Q: How does a binder grip a surface where greasy side chains sit among charged ones? This site mixes leucines and aromatic rings with lysines and glutamates, mostly on helices, with some strand and loop. It belongs to a DUF4160 domain-containing protein from Bacteroidaceae.

The target: MPTVLDLFGLKFIIFTADRQPPHCHVKSSNGAAKFIIKDKVECVESTLKPKEQKLAEYVLEENLENIREAWKRIHGEF

The starting nanobody: EVQLQASGGGFVQPGGSLRLSCAASGYPLEYLSMGWFRQAPGKEREFVSAIRNDRRGDTYYADSVKGRFTISRDNSKNTVYLQMNSLRAEDTATYYCAPFDPRNWRPIEEFEGYWGQGTQVTVSS

The predicted pose of the binder on its target:
Amino acid sequence: MPTVLDLFGLKFIIFTADRQPPHCHVKSSNGAAKFIIKDKVECVESTLKPKEQKLAEYVLEENLENIREAWKRIHGEF
Amino acid sequence: EVQLQASGGGFVQPGGSLRLSCAASGYPLEYLSMGWFRQAPGKEREFVSAIRNDRRGDTYYADSVKGRFTISRDNSKNTVYLQMNSLRAEDTATYYCAPFDPRNWRPIEEFEGYWGQGTQVTVSS
């Protein structure tokens, strides 16, 4: 279960049991979201509040290389 | 609740120097592009300087401060600095730090508390 990033009340999580395609879970006290990590991030489901959604997208975009590296470290390939 | 704490302001004569610090509790700044902004009484808030979280730590400066101010960060202390040299009366303002949005050169307003109280810099004879 590692939290990859913890910012702005949001936890960015890559589970060891997750499978392709590469994705990142984002959780807050108000909801959760799932983003597919490709060349860009793509939100596939979300119950985050609007402010939380914007912050999650900002953090993912600013840290995309770190997220890709984390997926590769956990699952062996991106 | 996460708070950004700007400090290091004070009173200084023209030509003097100050170093501002921006520290955060509750989250690591190394994952963010961070910026310094300032607001003088009766004026709009303006961009001063920013540092990216990219590999090279690219830095940016408003034209009015280039050559006089230097932004830096120390991730081991979770702190961003603004070294201000050759200060002028026009630099008098409250200085704020905030996560910086490089697409529009503004702070990330969606984050509650990022403005903090700021730190006052007063340049006067």
């Amino acid at each position: 279960m590692p939290t990859v990033l913890d910012l702005f009340g949001l936890k960015f999580i890559i589970f060891t049991a997750d499978r392709q395609p590469p994705h990142c879970h984002v959780k807050s006290s108000n909801g959760a979201a799932k983003f597919i990590i490709k060349d860009k991030v793509e939100c596939v489901e979300s119950t985050l509040k609007p402010k939380e959604q914007k912050l999650a997208e900002y953090v993912l975009e600013e840290n995309l290389e770190n997220i890709r590296e984390a997926w590769k470290r956990i699952h062996g390939e991106f | 609740e996460v708070q950004l704490q700007a400090s290091g302001g004070g009173f200084v004569q023209p030509g003097g120097s100050l170093r501002l610090s921006c520290a955060a509790s509750g989250y690591p700044l190394e994952y963010l592009s961070m910026g310094w902004f300032r607001q003088a009484p009766g004026k709009e808030r303006e961009f001063v300087s920013a540092i990216r979280n990219d590999r090279r730590g690219d830095t940016y400066y408003a034209d009015s401060v280039k050559g006089r101010f230097t932004i830096s960060r120390d991730n081991s202390k979770n702190t961003v600095y603004l070294q201000m040299n050759s200060l002028r009366a026009e630099d008098t303002a409250t200085y704020y730090c905030a996560p910086f949005d490089p697409r529009n050169w503004r702070p990330i307003e969606e984050f509650e508390g990022y403005w903090g109280q700021g730190t006052q810099v007063t340049v006067s004879s």

A: It has to cover nonpolar surface while leaving polar groups with either water or a partner. The structures and outcomes here all come from modelling, so experiments might tell another story. Numbering runs sequentially along each chain, with no antibody scheme.

Initially, the binder's CDR1 loop lies against target L5, L7, F8 and N63. Binder S33, R52 and N53 converge on target E62, while CDR3 meets target F8, K51, K54, L55 and Y58. Each round edits the best design so far, called the template.

Q: What does L29->F do in CDR1?

A: The prediction is essentially unchanged, so the starting design remains the template. Neither leucine nor the larger phenylalanine makes lasting contact with the target.

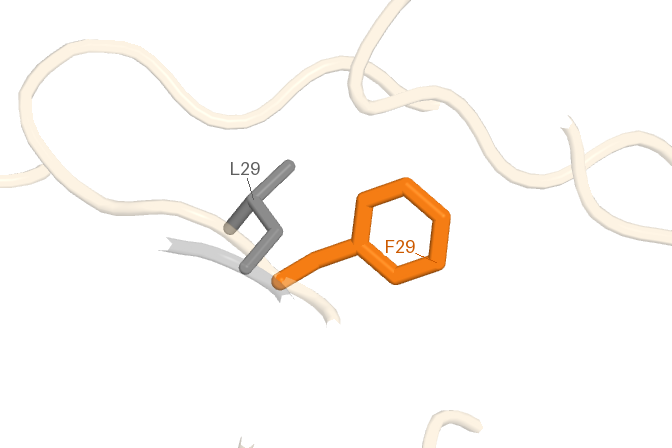
The binder edit L29->F has no target residue near enough to draw; close-ups show old side chains gray, new ones orange and target residues blue. Only one of the repeated predictions is pictured each time, with dashes for its possible hydrogen bonds; the text follows the consensus of the predictions, so the two can differ.

Q: And P28->W + E30->R, in the same loop?

A: The pair is predicted to boost binding and becomes the template. Binder P28 touches target L7, whereas the broad W28 ring covers both L7 and F8. Position 30 stays off the target with either charge. Binder S33 gains a backbone hydrogen bond to target E62, although R52 loses its salt bridge there and binder Y27 leaves target F8. Extra nonpolar coverage is a plausible cause, but neither edit is tested alone.

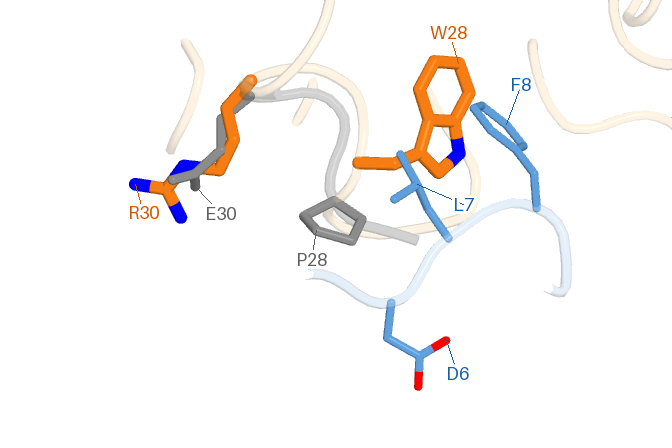
P28->W + E30->R is shown with target D6, L7 and F8.

Q: How does S33->H fare, also in CDR1?

A: It ranks far worse and is dropped. Serine hydrogen-bonds to target E62 through both side chain and backbone, while the histidine variant cannot be placed reliably on the target. A ring may simply be too bulky where a small hydroxyl fits.

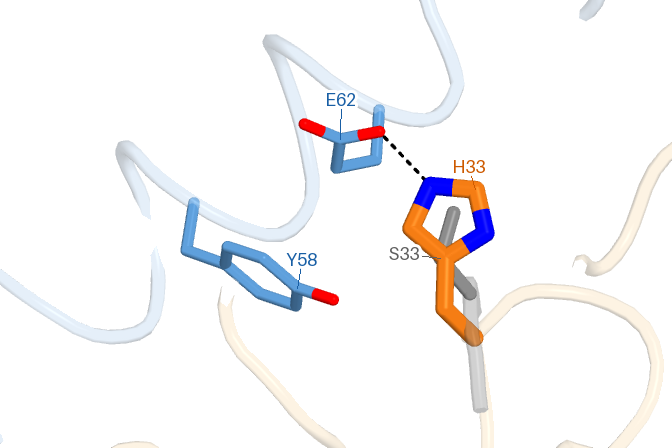
S33->H appears beside target Y58 and E62.

Q: What about R55->V + P99->A + F111->R + Y114->F?

A: That is a large predicted loss, and the template stands. In CDR2, binder R55 only grazes target E65. In CDR3, P99 rests on target Y58, Y114 on target F8, and F111 on both plus L55. The variant has no trustworthy pose. Putting charged arginine into that nonpolar patch is a likely liability, though any of the four edits could contribute.

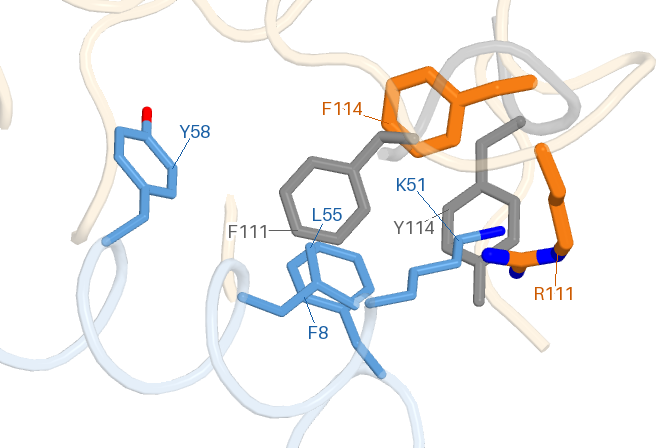
F111->R + Y114->F is laid onto the earlier design's pose, with target F8, K51, L55 and Y58.

Q: What happens with R55->L + F111->S?

A: It comes out about level and is not kept. Binder L55 settles against target E65, which arginine only brushes. The small S111 retains target F8 but gives up target L55 and Y58. Meanwhile, binder framework residues Q3 and L4 reach F8, with Q3 hydrogen-bonding to its backbone. These gains may offset the missing ring.

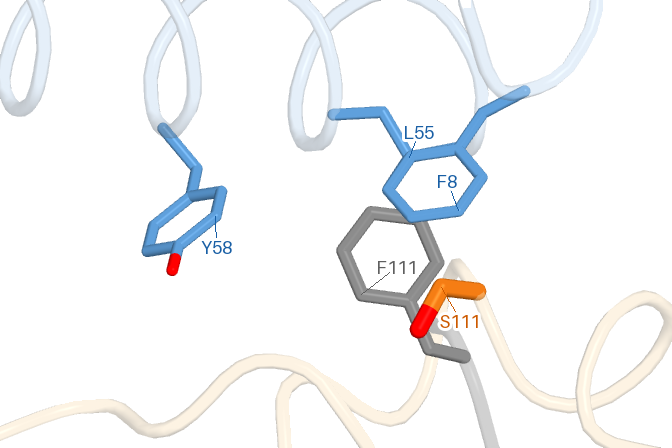
F111->S is drawn with target F8, L55 and Y58.

Q: And Y31->D + E110->S?

A: This variant falls far behind in the prediction and is discarded. In the template, Y31 of CDR1 lies on target L5, and its backbone hydrogen-bonds to target N63. E110 of CDR3 lies along target K51, K54 and L55, forming a salt bridge with K54. No dependable pose emerges after the edits. A carboxylate beside leucine seems unfavorable, but this round cannot separate that from shortening residue 110.

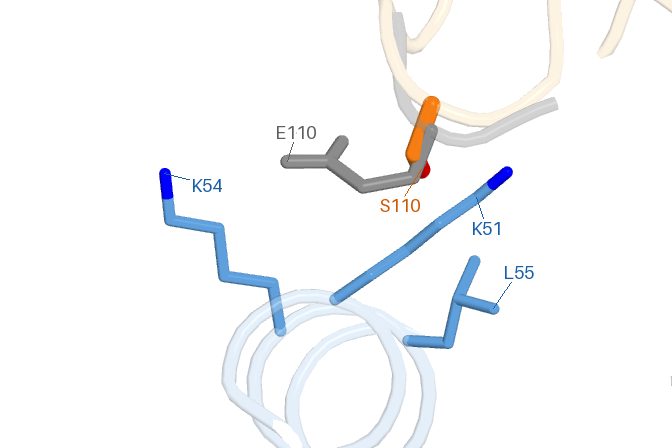
E110->S is overlaid on the earlier design's pose, near target K51, K54 and L55.

Q: What does F111->I do alone?

A: It ranks about the same, so the template keeps phenylalanine. Isoleucine holds target F8 and L55 but no longer reaches Y58. An aromatic ring therefore appears dispensable at this CDR3 position.

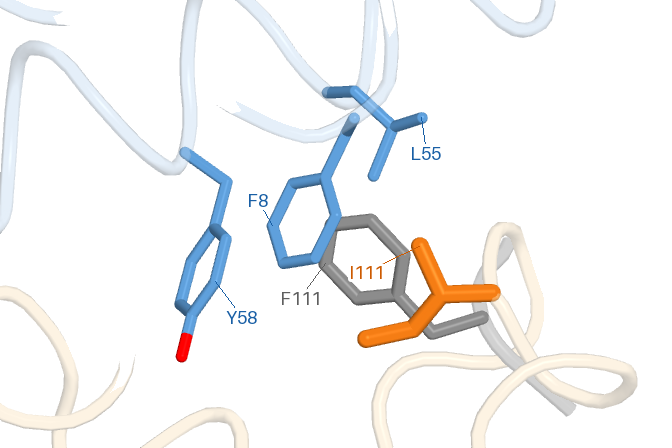
F111->I is shown against target F8, L55 and Y58.

Q: How about W28->L + S33->R + E110->T + F111->L?

A: The set is predicted to diminish binding sharply, and it is left behind. It alters the ring over target L7 and F8, the serine bonded to target E62, the salt bridge to target K54, and the packing on target F8, L55 and Y58. The new contacts are too uncertain to read. Arginine might seem a natural partner for E62, but the histidine result suggests that position 33 has little room. The other edits remain suspects too.

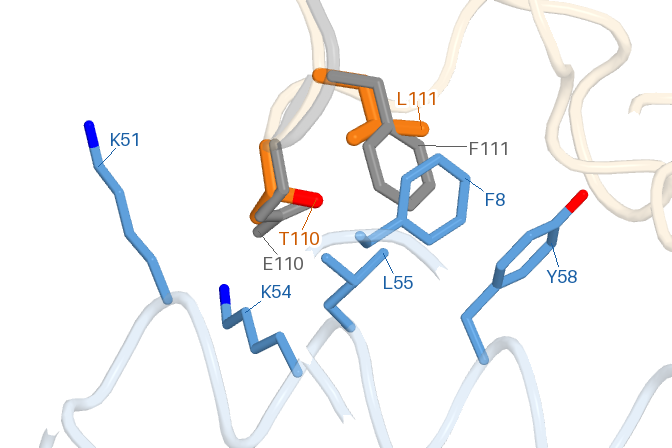
E110->T + F111->L appears with target F8, K51, K54, L55 and Y58.

Q: What comes of Y31->G?

A: A large predicted loss, so tyrosine stays. Glycine could in principle keep the backbone hydrogen bond to target N63, yet the variant finds no convincing placement. That points to the ring's packing on target L5, or to glycine making CDR1 too flexible.

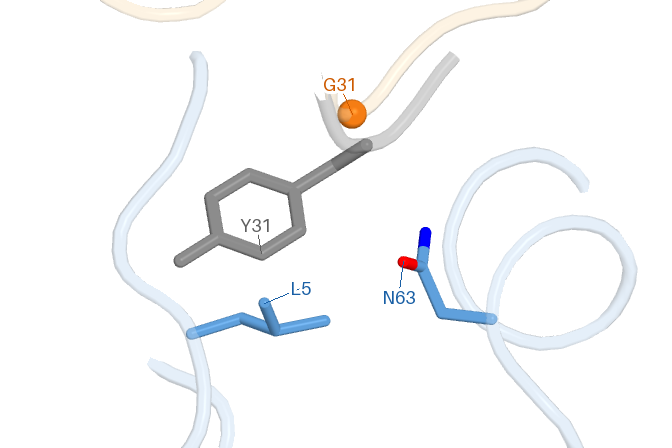
Y31->G is drawn beside target L5 and N63.

Q: And Y31->W + S33->D + N53->S + F100->I, across all three loops?

A: It is far inferior by the score, and the template is unchanged. Beforehand, binder Y31 meets target L5 and N63, S33 bonds to target E62, N53 bonds to that glutamate's backbone, and the F100 backbone bonds to target Y58. Afterward, there is no reliable arrangement to inspect. Aspartate at 33 could repel E62, so this round cannot tell us whether tryptophan alone would suit position 31.

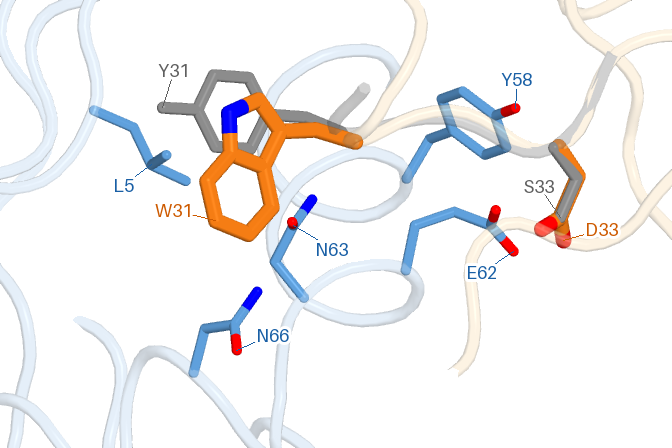
Y31->W + S33->D is placed on the earlier design's pose, with target L5, Y58, E62, N63 and N66.

Q: Where does N53->V + R55->Y + I108->V + E110->D land?

A: Roughly even with the template, which stays. Binder V53 trades a hydrogen bond for packing on target E62, Y55 skims target E65 and N66, and V108 keeps the contact with target Y58. The shorter D110 loses its hold on the target, salt bridge included. Binder F111 leaves target F8 and Y58 and gains K51, while binder Q3 and W115 pick up F8. The rearrangement may compensate for what is lost.

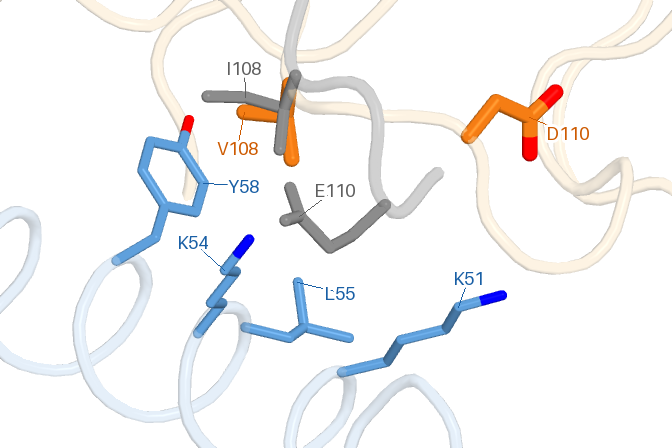
E110->D + I108->V is shown with target K51, K54, L55 and Y58.

Q: What about Y31->T?

A: It ranks far worse and is set aside. Tyrosine's contacts with target L5 and N63 give way to an unresolved pose. Threonine is much less flexible than glycine, so the missing ring is a likelier common explanation than loop flexibility alone.

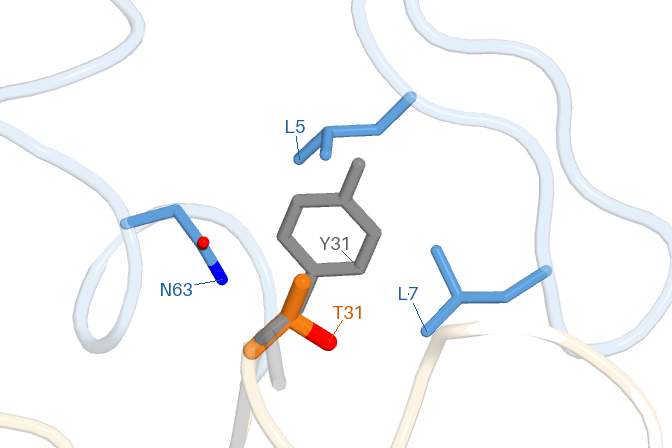
Y31->T appears near target L5, L7 and N63.

Q: How does I108->V do by itself?

A: It comes out ahead in the prediction and joins the template. Valine is one carbon smaller, and both CDR3 side chains rest on target Y58. The only other contact change is that binder E110 loses its salt bridge to target K54. The contacts do not explain the gain.

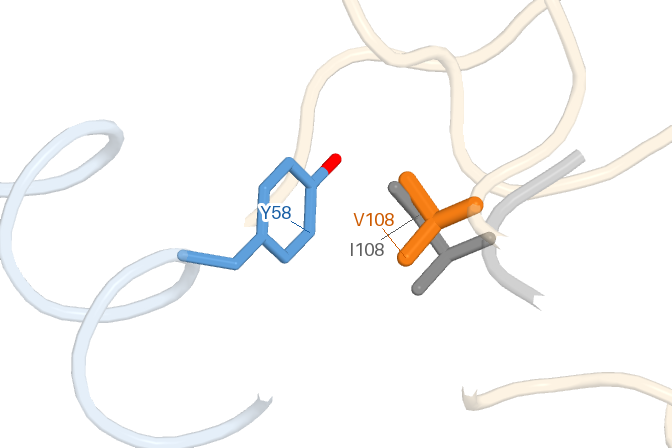
I108->V is drawn against target Y58.

Q: And Y31->H?

A: It is inferior by the score, so Y31 remains. Histidine preserves this template's packing on target L5 and L7 and the backbone hydrogen bond to target N63, but loses the packing against N63. The setback is milder than with glycine or threonine on the earlier template, suggesting that a smaller, more polar ring does part of tyrosine's job.

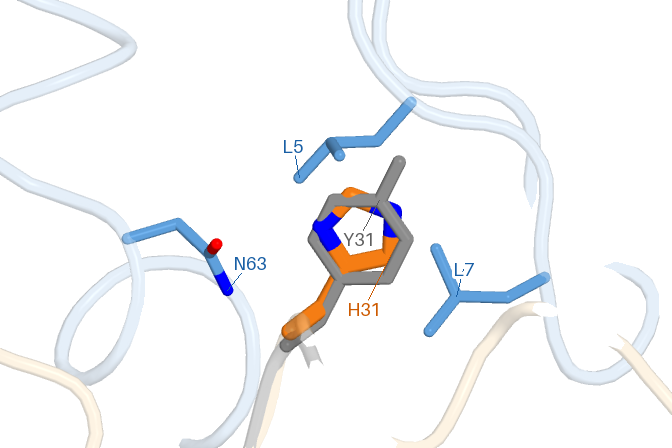
Y31->H is shown beside target L5, L7 and N63.

Q: What follows from L29->F + D58->T + F111->L + E112->S?

A: A predicted gain, and all four edits enter the template. Binder positions 29 in CDR1, 58 in CDR2 and 112 in CDR3 have no persistent target contact before or after. L111 keeps target F8 and L55 while releasing target Y58, which binder D101 now touches. Binder R52 also regains its salt bridge to target E62. Removing two negative charges might help near a glutamate-rich surface, but no single edit can take the credit.

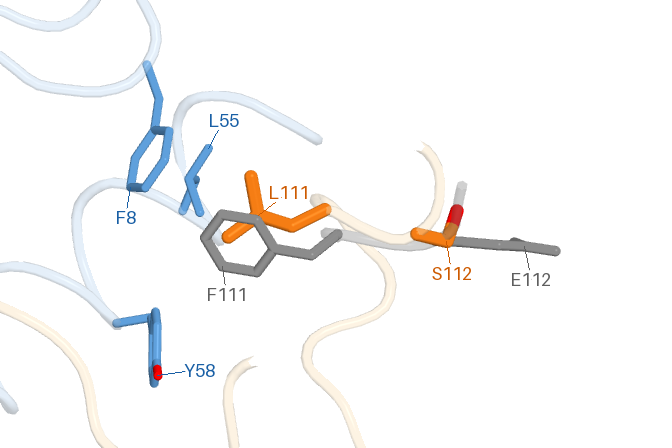
F111->L + E112->S appears with target F8, L55 and Y58.

Q: What does N104->Y do in CDR3?

A: Predicted binding hardly moves, and the edit is not adopted. Neither residue engages the target steadily. Binder R103 gains contact with target E61, and binder E110 recovers its salt bridge to target K54, without any evident benefit.

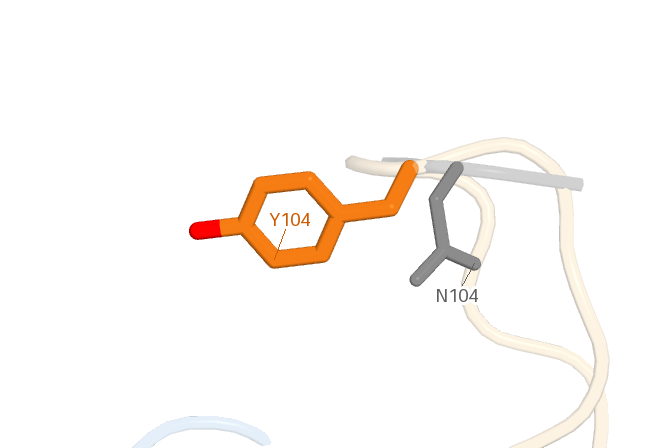
N104->Y is shown with no target residue close enough to draw.

Q: Which design is best overall?

A: The one carrying P28->W + L29->F + E30->R + D58->T + I108->V + F111->L + E112->S. It ranks far better than the start, and its interface is predicted with confidence.

Its sequence: EVQLQASGGGFVQPGGSLRLSCAASGYWFRYLSMGWFRQAPGKEREFVSAIRNDRRGTTYYADSVKGRFTISRDNSKNTVYLQMNSLRAEDTATYYCAPFDPRNWRPVEELSGYWGQGTQVTVSS

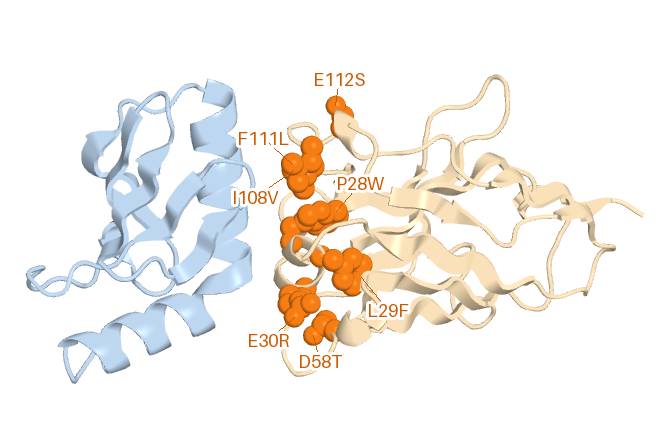
The whole final complex shows the target in pale blue and the binder in pale orange, with side chains that differ from the start as orange spheres.

Q: So what does this target want from a binder?

A: The predictions favor nonpolar cover for target L5, L7 and F8, supplied by binder Y27, W28, Y31 and L32. Tyrosine at 31 is the best-supported preference. They also favor a small hydrogen-bonding serine at 33 facing target E62, accompanied by binder R52 and N53.

In CDR3, the favored design puts valine at 108 and the F100 backbone against target Y58, leucine at 111 on target F8 and L55, and Y114 on F8. Position 111 accepts several uncharged side chains. Binder E110 lies along the target's lysines, but its salt bridge appears optional.

The clearest things to avoid are shrinking or removing the ring at 31 and putting histidine at 33. Charged residues at 31, 33 or 111 also look unfavorable in the predictions, though that evidence comes only from combined edits.